# Interface substitutions in a minibinder against streptomycin 6-kinase

The starting design was a 65-residue minibinder of four helices, modelled against streptomycin 6-kinase from Deinococcus. All structures and outcomes described here came from computation, and none was measured in an experiment.

Target sequence: MTDTDGVTVPAAVQTYAASLGAFGHDWLAALPDTVARVCQDWGLRREAAISGGSRSYVCRVTTPNGGAAVLKVALPEPVFGMQLATLLAARGRGYVQVYAHDAARGALLMEALGPPLPEDSADVHAALDVTARTLRRAWAVPADTLGSAPGQAEHKAAGLTALIHECRPFAPQGEFDAVIEWALRCAAARLDARDPARQVVVHGDAHTGNLLPVPAPRPGAETGYVFVDPEGFRCEPEYDLGVAARGWNGRLQSSTDPHSDLRGWCDRLARATGTDADAVWQWAYVERVTTGLYLARHGLPGLARPFLTMARTLLDG

Starting binder: MKTKEELREILREMGKPDTEENVKSWSDLEKEVTEFTGISFDQLLIEAAFNGSDVEDVFEAKKNR

The two are predicted to dock like this:
């Protein structure tokens, strides 16, 4: 009996909340009342539920003036705080607009957006161009908007290096040693190149699934698209581009020349943004390898293998 | 497209029966996922695994976005 007045909490949200102990249980138990109270306070009528993750309840709503919007009620963890701060400082530039928020309740009222580009049918080059141009707007968020999140590494590359070492024992013995060593060298290169003056507030997860079309033209969405769901942390802008380039793994798996394709994508992203193509490539490589190693550590070697074998293919080319 | 054996392996890893029915269901889903969600099948599986959710529930949530 978890469906009360259309507040149906997705199983994924229930599982994640339960993993947080009393904090998550209390939040979950209060969630229908929190949603009802927020809707009352903001004059919203709930429509269809939408869910894109394990940390929030998301639904379409109708605002008092009859307009469409999206309500998100998230666990009020530090990661939500970083996301909220990023979106507020962005003021709609490269990001979804925020119409209202209540940080204590984890509540966020946002612009309603269209569906993401379908990865398997999209023109990769056109998608990369939109991604790059939208990220240039998103990077307008002032670098001093954010403080350090608890438990966050001082630099993303150092955090990924630590993660590689933590996960390495779970990779197939010996099979990916060269891949891992190269990823460690790439991460070290990014750390060595760190320059506080070049840091921006990156999105942190800038794949096309988080790049959604606006329903009507508006300032800050000149590309026709904006990002949702930023992680929000300081890093060099090339990090976001590396994540974007890595996000096309399915196209690389079907490519007759994946090394040339990935290089070309990285060159294209870098030229569009005035960034360093080699840095973009190195971040894409590190992110691919860490994704595979993380999955192996969590008992999912079959899901990990496409990432690790592609990383090996890219090394050999 | 993942092979039937690759799908069986992942089904088992995620604690699901690797029946012919489940293999077919996931094979059919793989053909549709990017069209309806914008993300890869691998990404859908990753999210389902870390959420502890059924793949189908994550798909439906993404499809309705």

Binder helices 1 and 3 shared a largely hydrophobic target patch running from Tyr294 to Phe307. From helix 1, Ile10 lay against target Gly302 and Leu303, while Glu13 hydrogen-bonded to the Gly302 backbone. From helix 3, Leu45, Ile46, Ala49 and Phe50 covered the patch's leucines and aromatic rings. Elsewhere, binder Thr34 and Asn51 hydrogen-bonded to target Asp120 and Ser54, respectively. Each round was compared with the reference, meaning the best design up to that point.

## Helix 1 beside target Leu300

Round 1 introduced M14F, and the design ranked far higher than the start. Binder Met14 had only grazed target Leu300, whereas Phe14 packed against it, probably because a rigid ring offered the leucine a broader nonpolar face. Binder Glu13 also gained a hydrogen bond to the backbone of target Leu303, although helix 3 lost some packing. This variant became the reference.

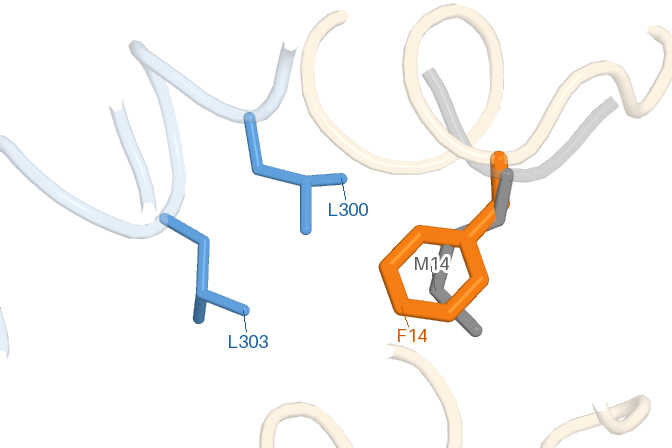
M14F beside target Leu300 and Leu303, with the old side chain in gray, the new one in orange and target residues in blue. Throughout, dashed lines are the polar contacts of just the one model drawn; some don't hold up in repeat predictions, and the text doesn't count them.

## Helices 3 and 4 and the surrounding contacts

With E47H/A61I/N64L in round 2, the modelled interaction became far weaker. In the reference, binder Glu47 hydrogen-bonded to target Ser54, binder Ala61 shared a backbone hydrogen bond with target Gly52, and binder Asn64 made only marginal contact. The variant could not be placed reliably on the target, so the responsible substitution remained unknown.

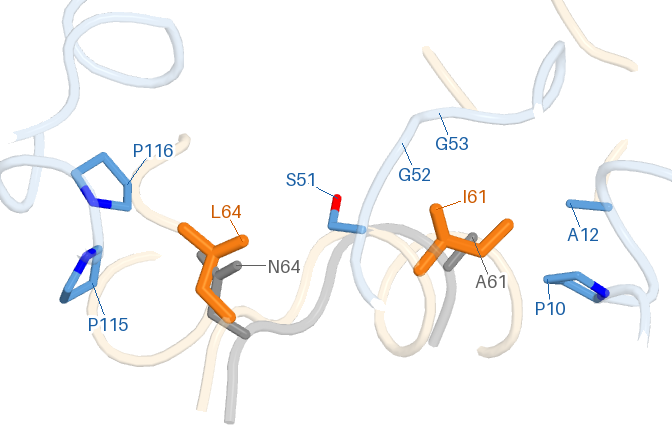
A61I and N64L near target Ser51, Gly52, Gly53, Pro115 and Pro116.

Round 3 tested I39Y/G52E/A61V, which ranked far lower. Binder Tyr39 pressed on target His207 and Gly209, which isoleucine had only brushed, and binder Glu52 stayed peripheral. Binder Val61 packed against target Ser51 and Gly52 in place of alanine's backbone hydrogen bond. Binder Ile10 lost its packing and Glu47 its hydrogen bond, suggesting that the added bulk disturbed the fit elsewhere.

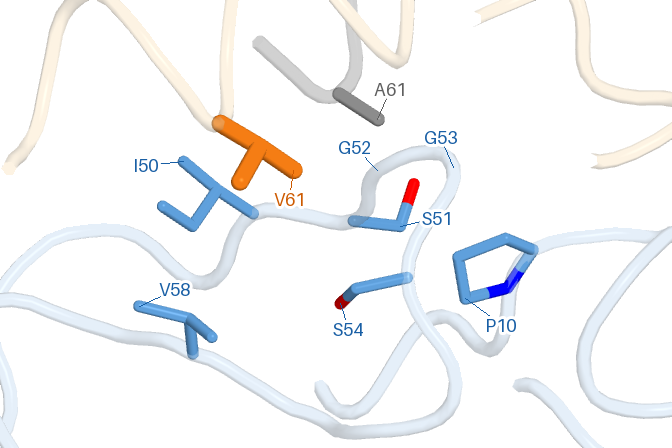
A61V with target Pro10, Val58 and the stretch from Ile50 to Ser54.

In round 4, V58T weakened the modelled interaction. Binder Val58 had rested on target Ser54, but threonine kept no stable contact, and binder Glu47 and Asn51 lost hydrogen bonds to target Ser54 and Ala12, respectively. Valine and threonine are similar in shape, so the added polarity was a plausible cause.

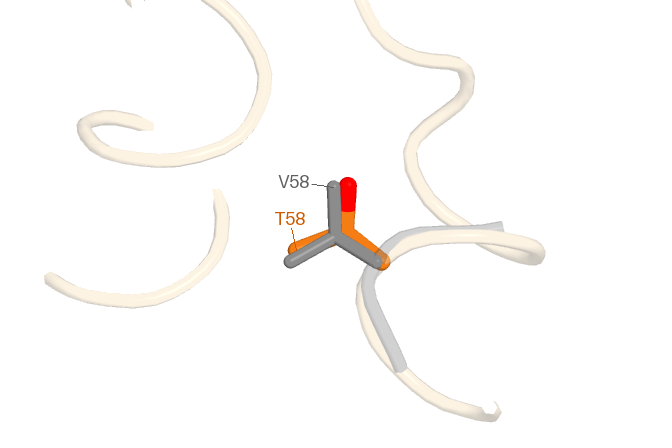
V58T, with the old binder superimposed on the new pose and no target residue near enough to draw.

I10T/G52V/N64G ranked far lower in round 5 and yielded no dependable pose. Threonine may have reduced the nonpolar contact between binder Ile10 and target Leu303, while removing a loop glycine and placing one in a helix could have destabilized the binder. These possibilities could not be separated.

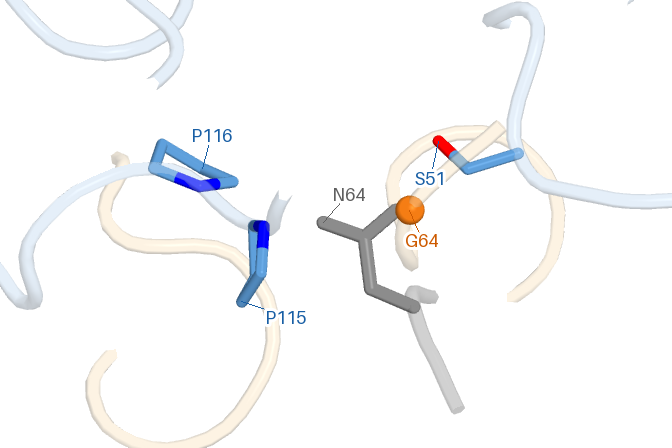
N64G near target Ser51, Pro115 and Pro116, with the variant superimposed on the earlier design's pose.

Round 6 combined S53N/K62V and gave a much weaker modelled interaction. Binder Asn53 retained serine's packing on target Ala12, and binder position 62 remained marginal, so the local contacts explained little. Farther away, binder Thr34 lost its packing on target Pro118 and Glu119, and binder Glu47 again lost its bond to target Ser54.

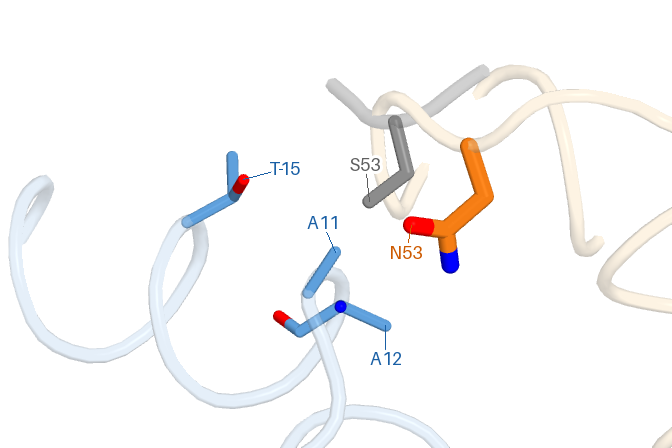
S53N beside target Ala11, Ala12 and Thr15.

The single substitution D57I, in round 7, ranked far below the reference. Both side chains lay against target Ala11 and Ala12, so the more hydrophobic one found no new partner. Binder Glu47 and Asn51 lost the same hydrogen bonds as in round 4. A salt bridge between binder Arg65 and target Asp229, also seen in rounds 3, 4 and 6, evidently did not compensate.

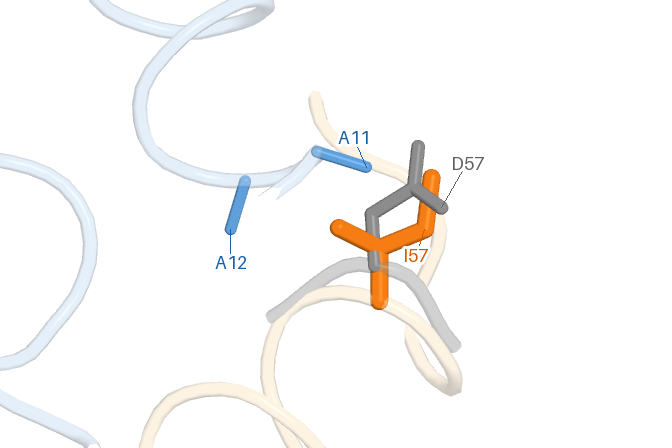
D57I beside target Ala11 and Ala12.

## Helices 1 and 3 around the hydrophobic patch

Round 8 brought in E9M/F14W/Q43G, and the ranking fell sharply. Binder Glu9 and Phe14 had contacted target Gly302 and Leu300, respectively, while binder Gln43 had no lasting partner. The variant's placement was too uncertain to interpret, although an oversized ring or a helix loosened by glycine could have contributed.

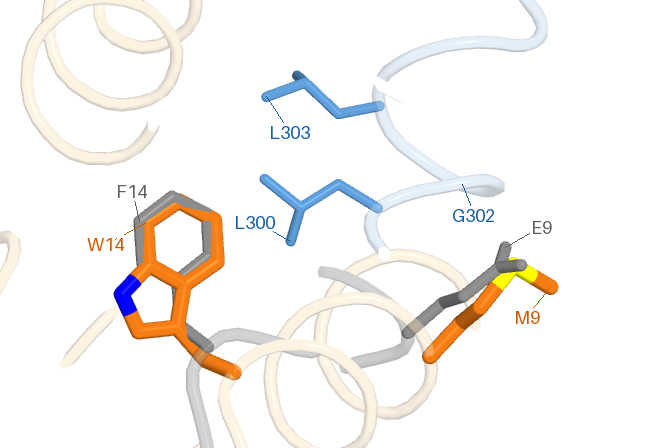
F14W and E9M with target Leu300, Gly302 and Leu303.

Round 9 brought in A49F/N51S, and the modelled interaction grew stronger. Binder Phe49 packed against target Leu300, which alanine had scarcely reached, and binder Phe50 regained contact with target His298. Binder Ser51 rested on target Ala12, giving up asparagine's hydrogen bonds to target Ala12, Ser54 and Arg55. Better hydrophobic coverage may have outweighed those losses, but neither substitution was tested alone. The bond from binder Glu47 to target Ser54 disappeared here too, so its loss did not always mean a lower rank. Both substitutions joined M14F in the reference.

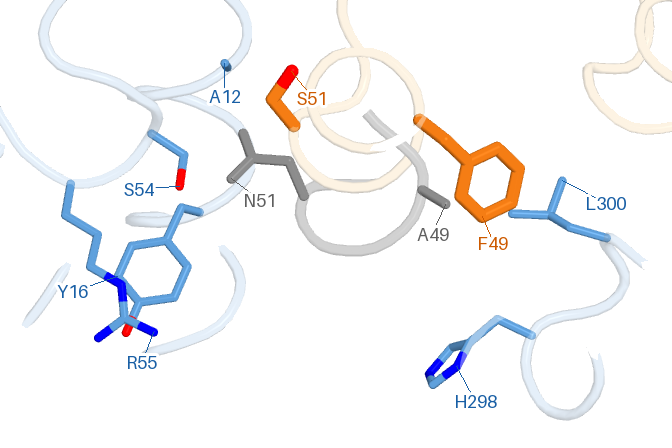
N51S and A49F with target Ala12, Tyr16, Ser54, Arg55, His298 and Leu300.

Q43S ranked lower in round 10. Neither glutamine nor serine held a persistent target contact, and binder Thr34 lost its packing on target Glu119. The contacts offered no direct explanation, though serine's lower helix propensity might have mattered.

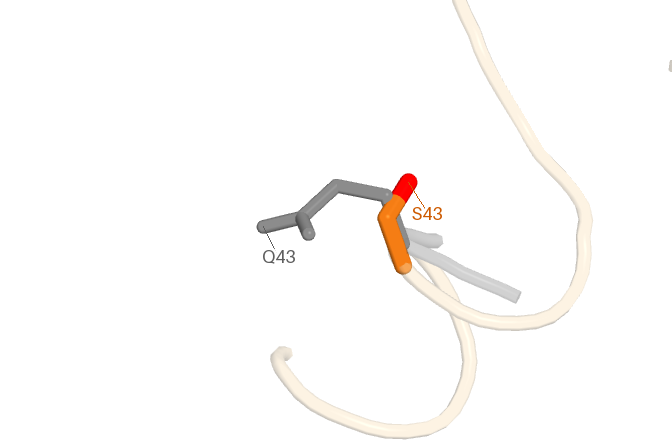
Q43S, with no target residue close enough to be shown.

In round 11, I10H/S51Y made the modelled interaction far weaker. Binder His10 kept isoleucine's partners, and binder Tyr51 exchanged serine's contact with target Ala12 for packing on Tyr16, Ser54 and Arg55, with a hydrogen bond to Arg55. However, binder Phe50 lost target Leu295 and His298, and binder Asp42 lost target Phe307. The tyrosine's gains may have come at the expense of helix 3's seating on the patch, though the polar histidine could also have been costly.

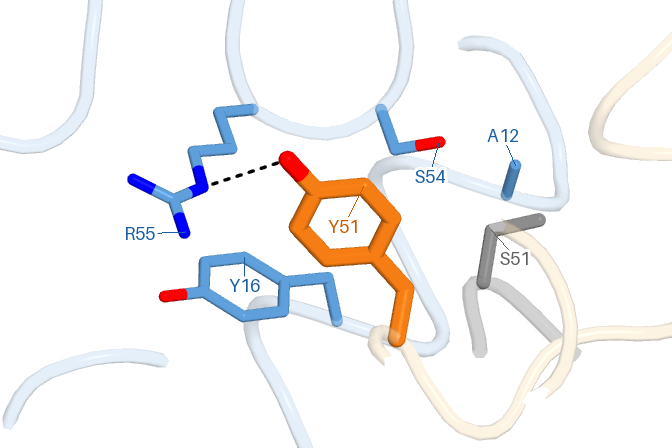
S51Y among target Ala12, Tyr16, Ser54 and Arg55.

Round 12 tested I10Y alone, which ranked lower. Like isoleucine, binder Tyr10 lay on target Gly302 and Leu303. Binder Phe14 gained contact with target Leu303, and binder Glu9 formed a salt bridge with target Arg305. These gains were perhaps offset by distant losses, as binder Thr34 stopped packing on target Glu119 and binder Arg65 lost a hydrogen bond to the backbone of target Gly209.

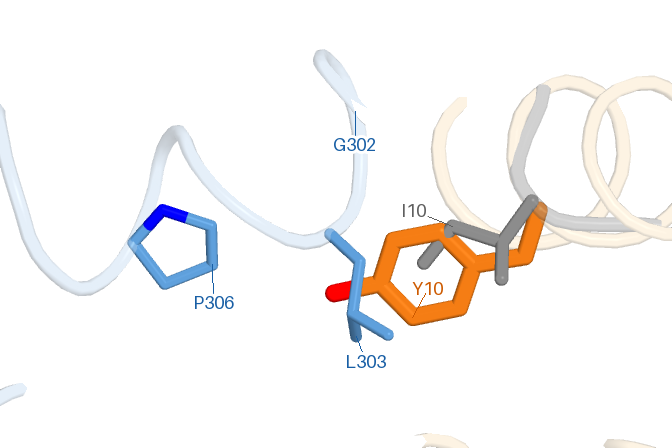
I10Y beside target Gly302, Leu303 and Pro306.

## Helix 2, the adjoining loop and the patch

E13R/G38S lowered the ranking in round 13, and the binder adopted a different pose. Binder Glu13 had hydrogen-bonded to the backbone of target Gly302 and Leu303, whereas Arg13 bonded to that of target Gly299. Arginine's side chain cannot accept bonds from backbone amides as a carboxylate can, which may explain part of the decline. Binder Ser38 also engaged target Asp120, replacing glycine's backbone bonds to target Thr208 and Gly209.

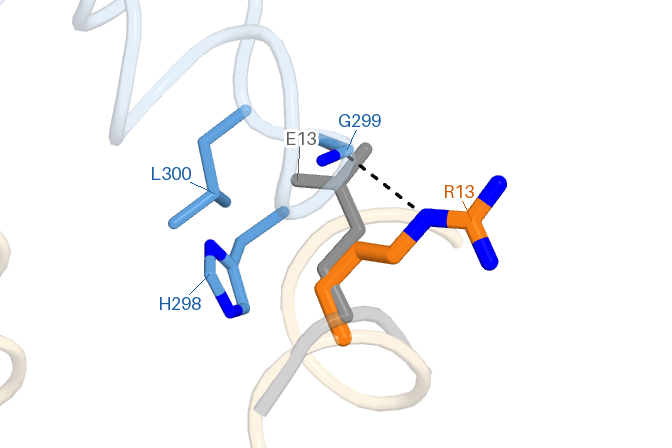
E13R near target His298, Gly299 and Leu300, with the old binder superimposed on the new pose.

For T37V/Q43S/K62R in round 14, the modelled interaction was weaker. Binder Val37 packed against target Glu119 and Ser121, where threonine had made only glancing contacts nearby, but binder Ser43 and Arg62 had no consistent partners. Binder Gly38 lost its bond to target Thr208, and binder Thr34 its packing on target Glu119. Because Q43S had already ranked lower alone, the effects of the other substitutions were unclear.

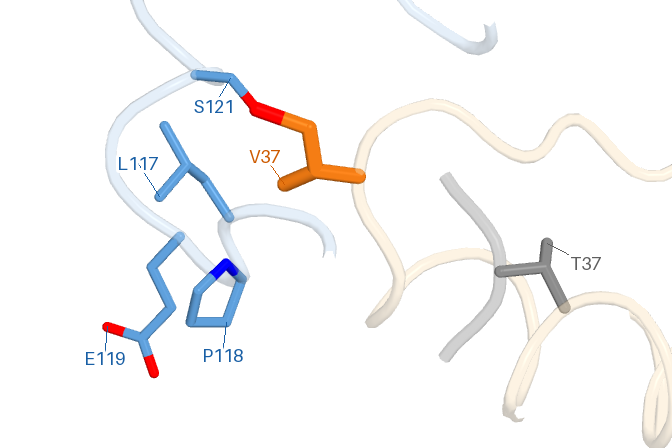
T37V near target Leu117, Pro118, Glu119 and Ser121, with the old binder superimposed on the new pose.

Round 15 paired T34V/I46T and ranked far lower. Binder Val34 did not keep threonine's contact with target Glu119, while binder Thr46 still touched target Leu295, as isoleucine had. Losing a hydroxyl beside an acidic target stretch, or adding one to the hydrophobic patch, could have been responsible.

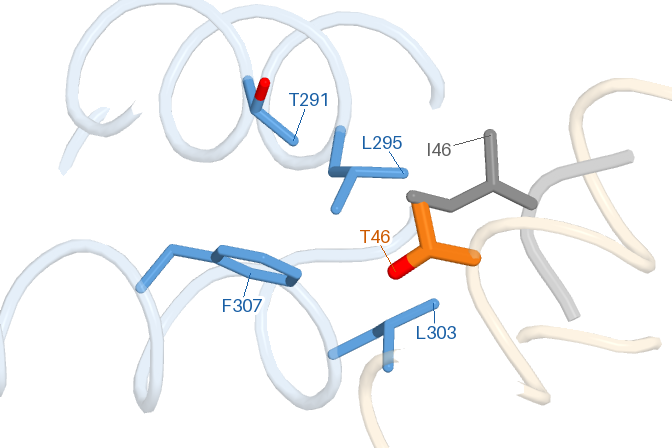
I46T with target Thr291, Leu295, Leu303 and Phe307.

Round 16 combined I10Y/I46T/K62R and ranked higher, with a shifted pose. Binder Tyr10 retained target Gly302 and Leu303, and binder position 46 moved from target Leu295 to Phe307. Binder Lys62 had only skimmed target Ser51, but Arg62 hydrogen-bonded to target Thr208 and packed against Gly209. The backbone of binder Gly38 switched from target Thr208 to Arg251, and binder Phe36 gained contact with target Pro118. Each substitution had previously appeared in a lower-ranking variant, suggesting that their value depended on the combination and its pose. All were carried forward.

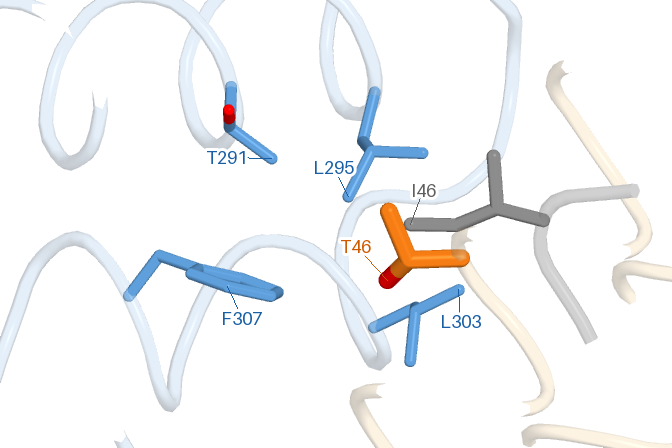
I46T among target Thr291, Leu295, Leu303 and Phe307.

## The interface as a whole

The best design was that of round 16, carrying I10Y/M14F/I46T/A49F/N51S/K62R. It ranked far higher than the start, and its interface was predicted with confidence.

Final binder: MKTKEELREYLREFGKPDTEENVKSWSDLEKEVTEFTGISFDQLLTEAFFSGSDVEDVFEARKNR

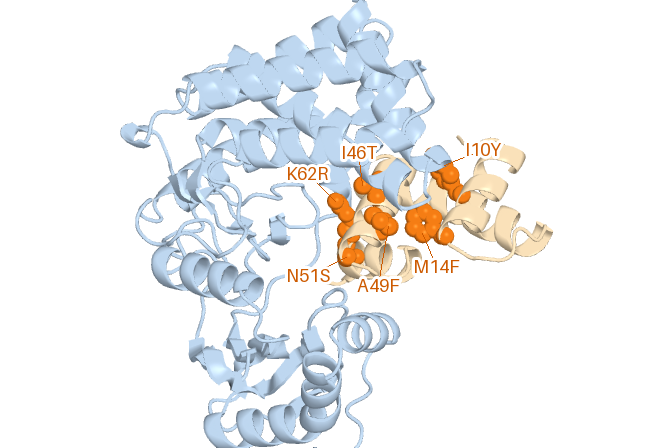
The whole final complex, with the target in pale blue, the binder in pale orange and side chains that differ from the start as orange spheres.

The predictions favored nonpolar coverage of the target patch from Tyr294 to Phe307. Phenylalanine at binder position 14, against target Leu300 and Leu303, had the clearest support, and binder Leu45, Phe49 and Phe50 extended that surface. Polar anchors accompanied it: a carboxylate at binder position 13 met the backbone of target Gly302 and Leu303, and binder Gly38 bonded through its own backbone. A small serine at binder position 51 was favored alongside Phe49, while binder Tyr10, Thr46 and Arg62 were favored only as a set.

Among single substitutions, the predictions disfavored serine at binder position 43, isoleucine at 57, threonine at 58 and tyrosine at 10 without its partners. They also disfavored combinations that replaced binder Glu13 or Phe14, or that added bulky side chains elsewhere while giving up packing on the hydrophobic patch.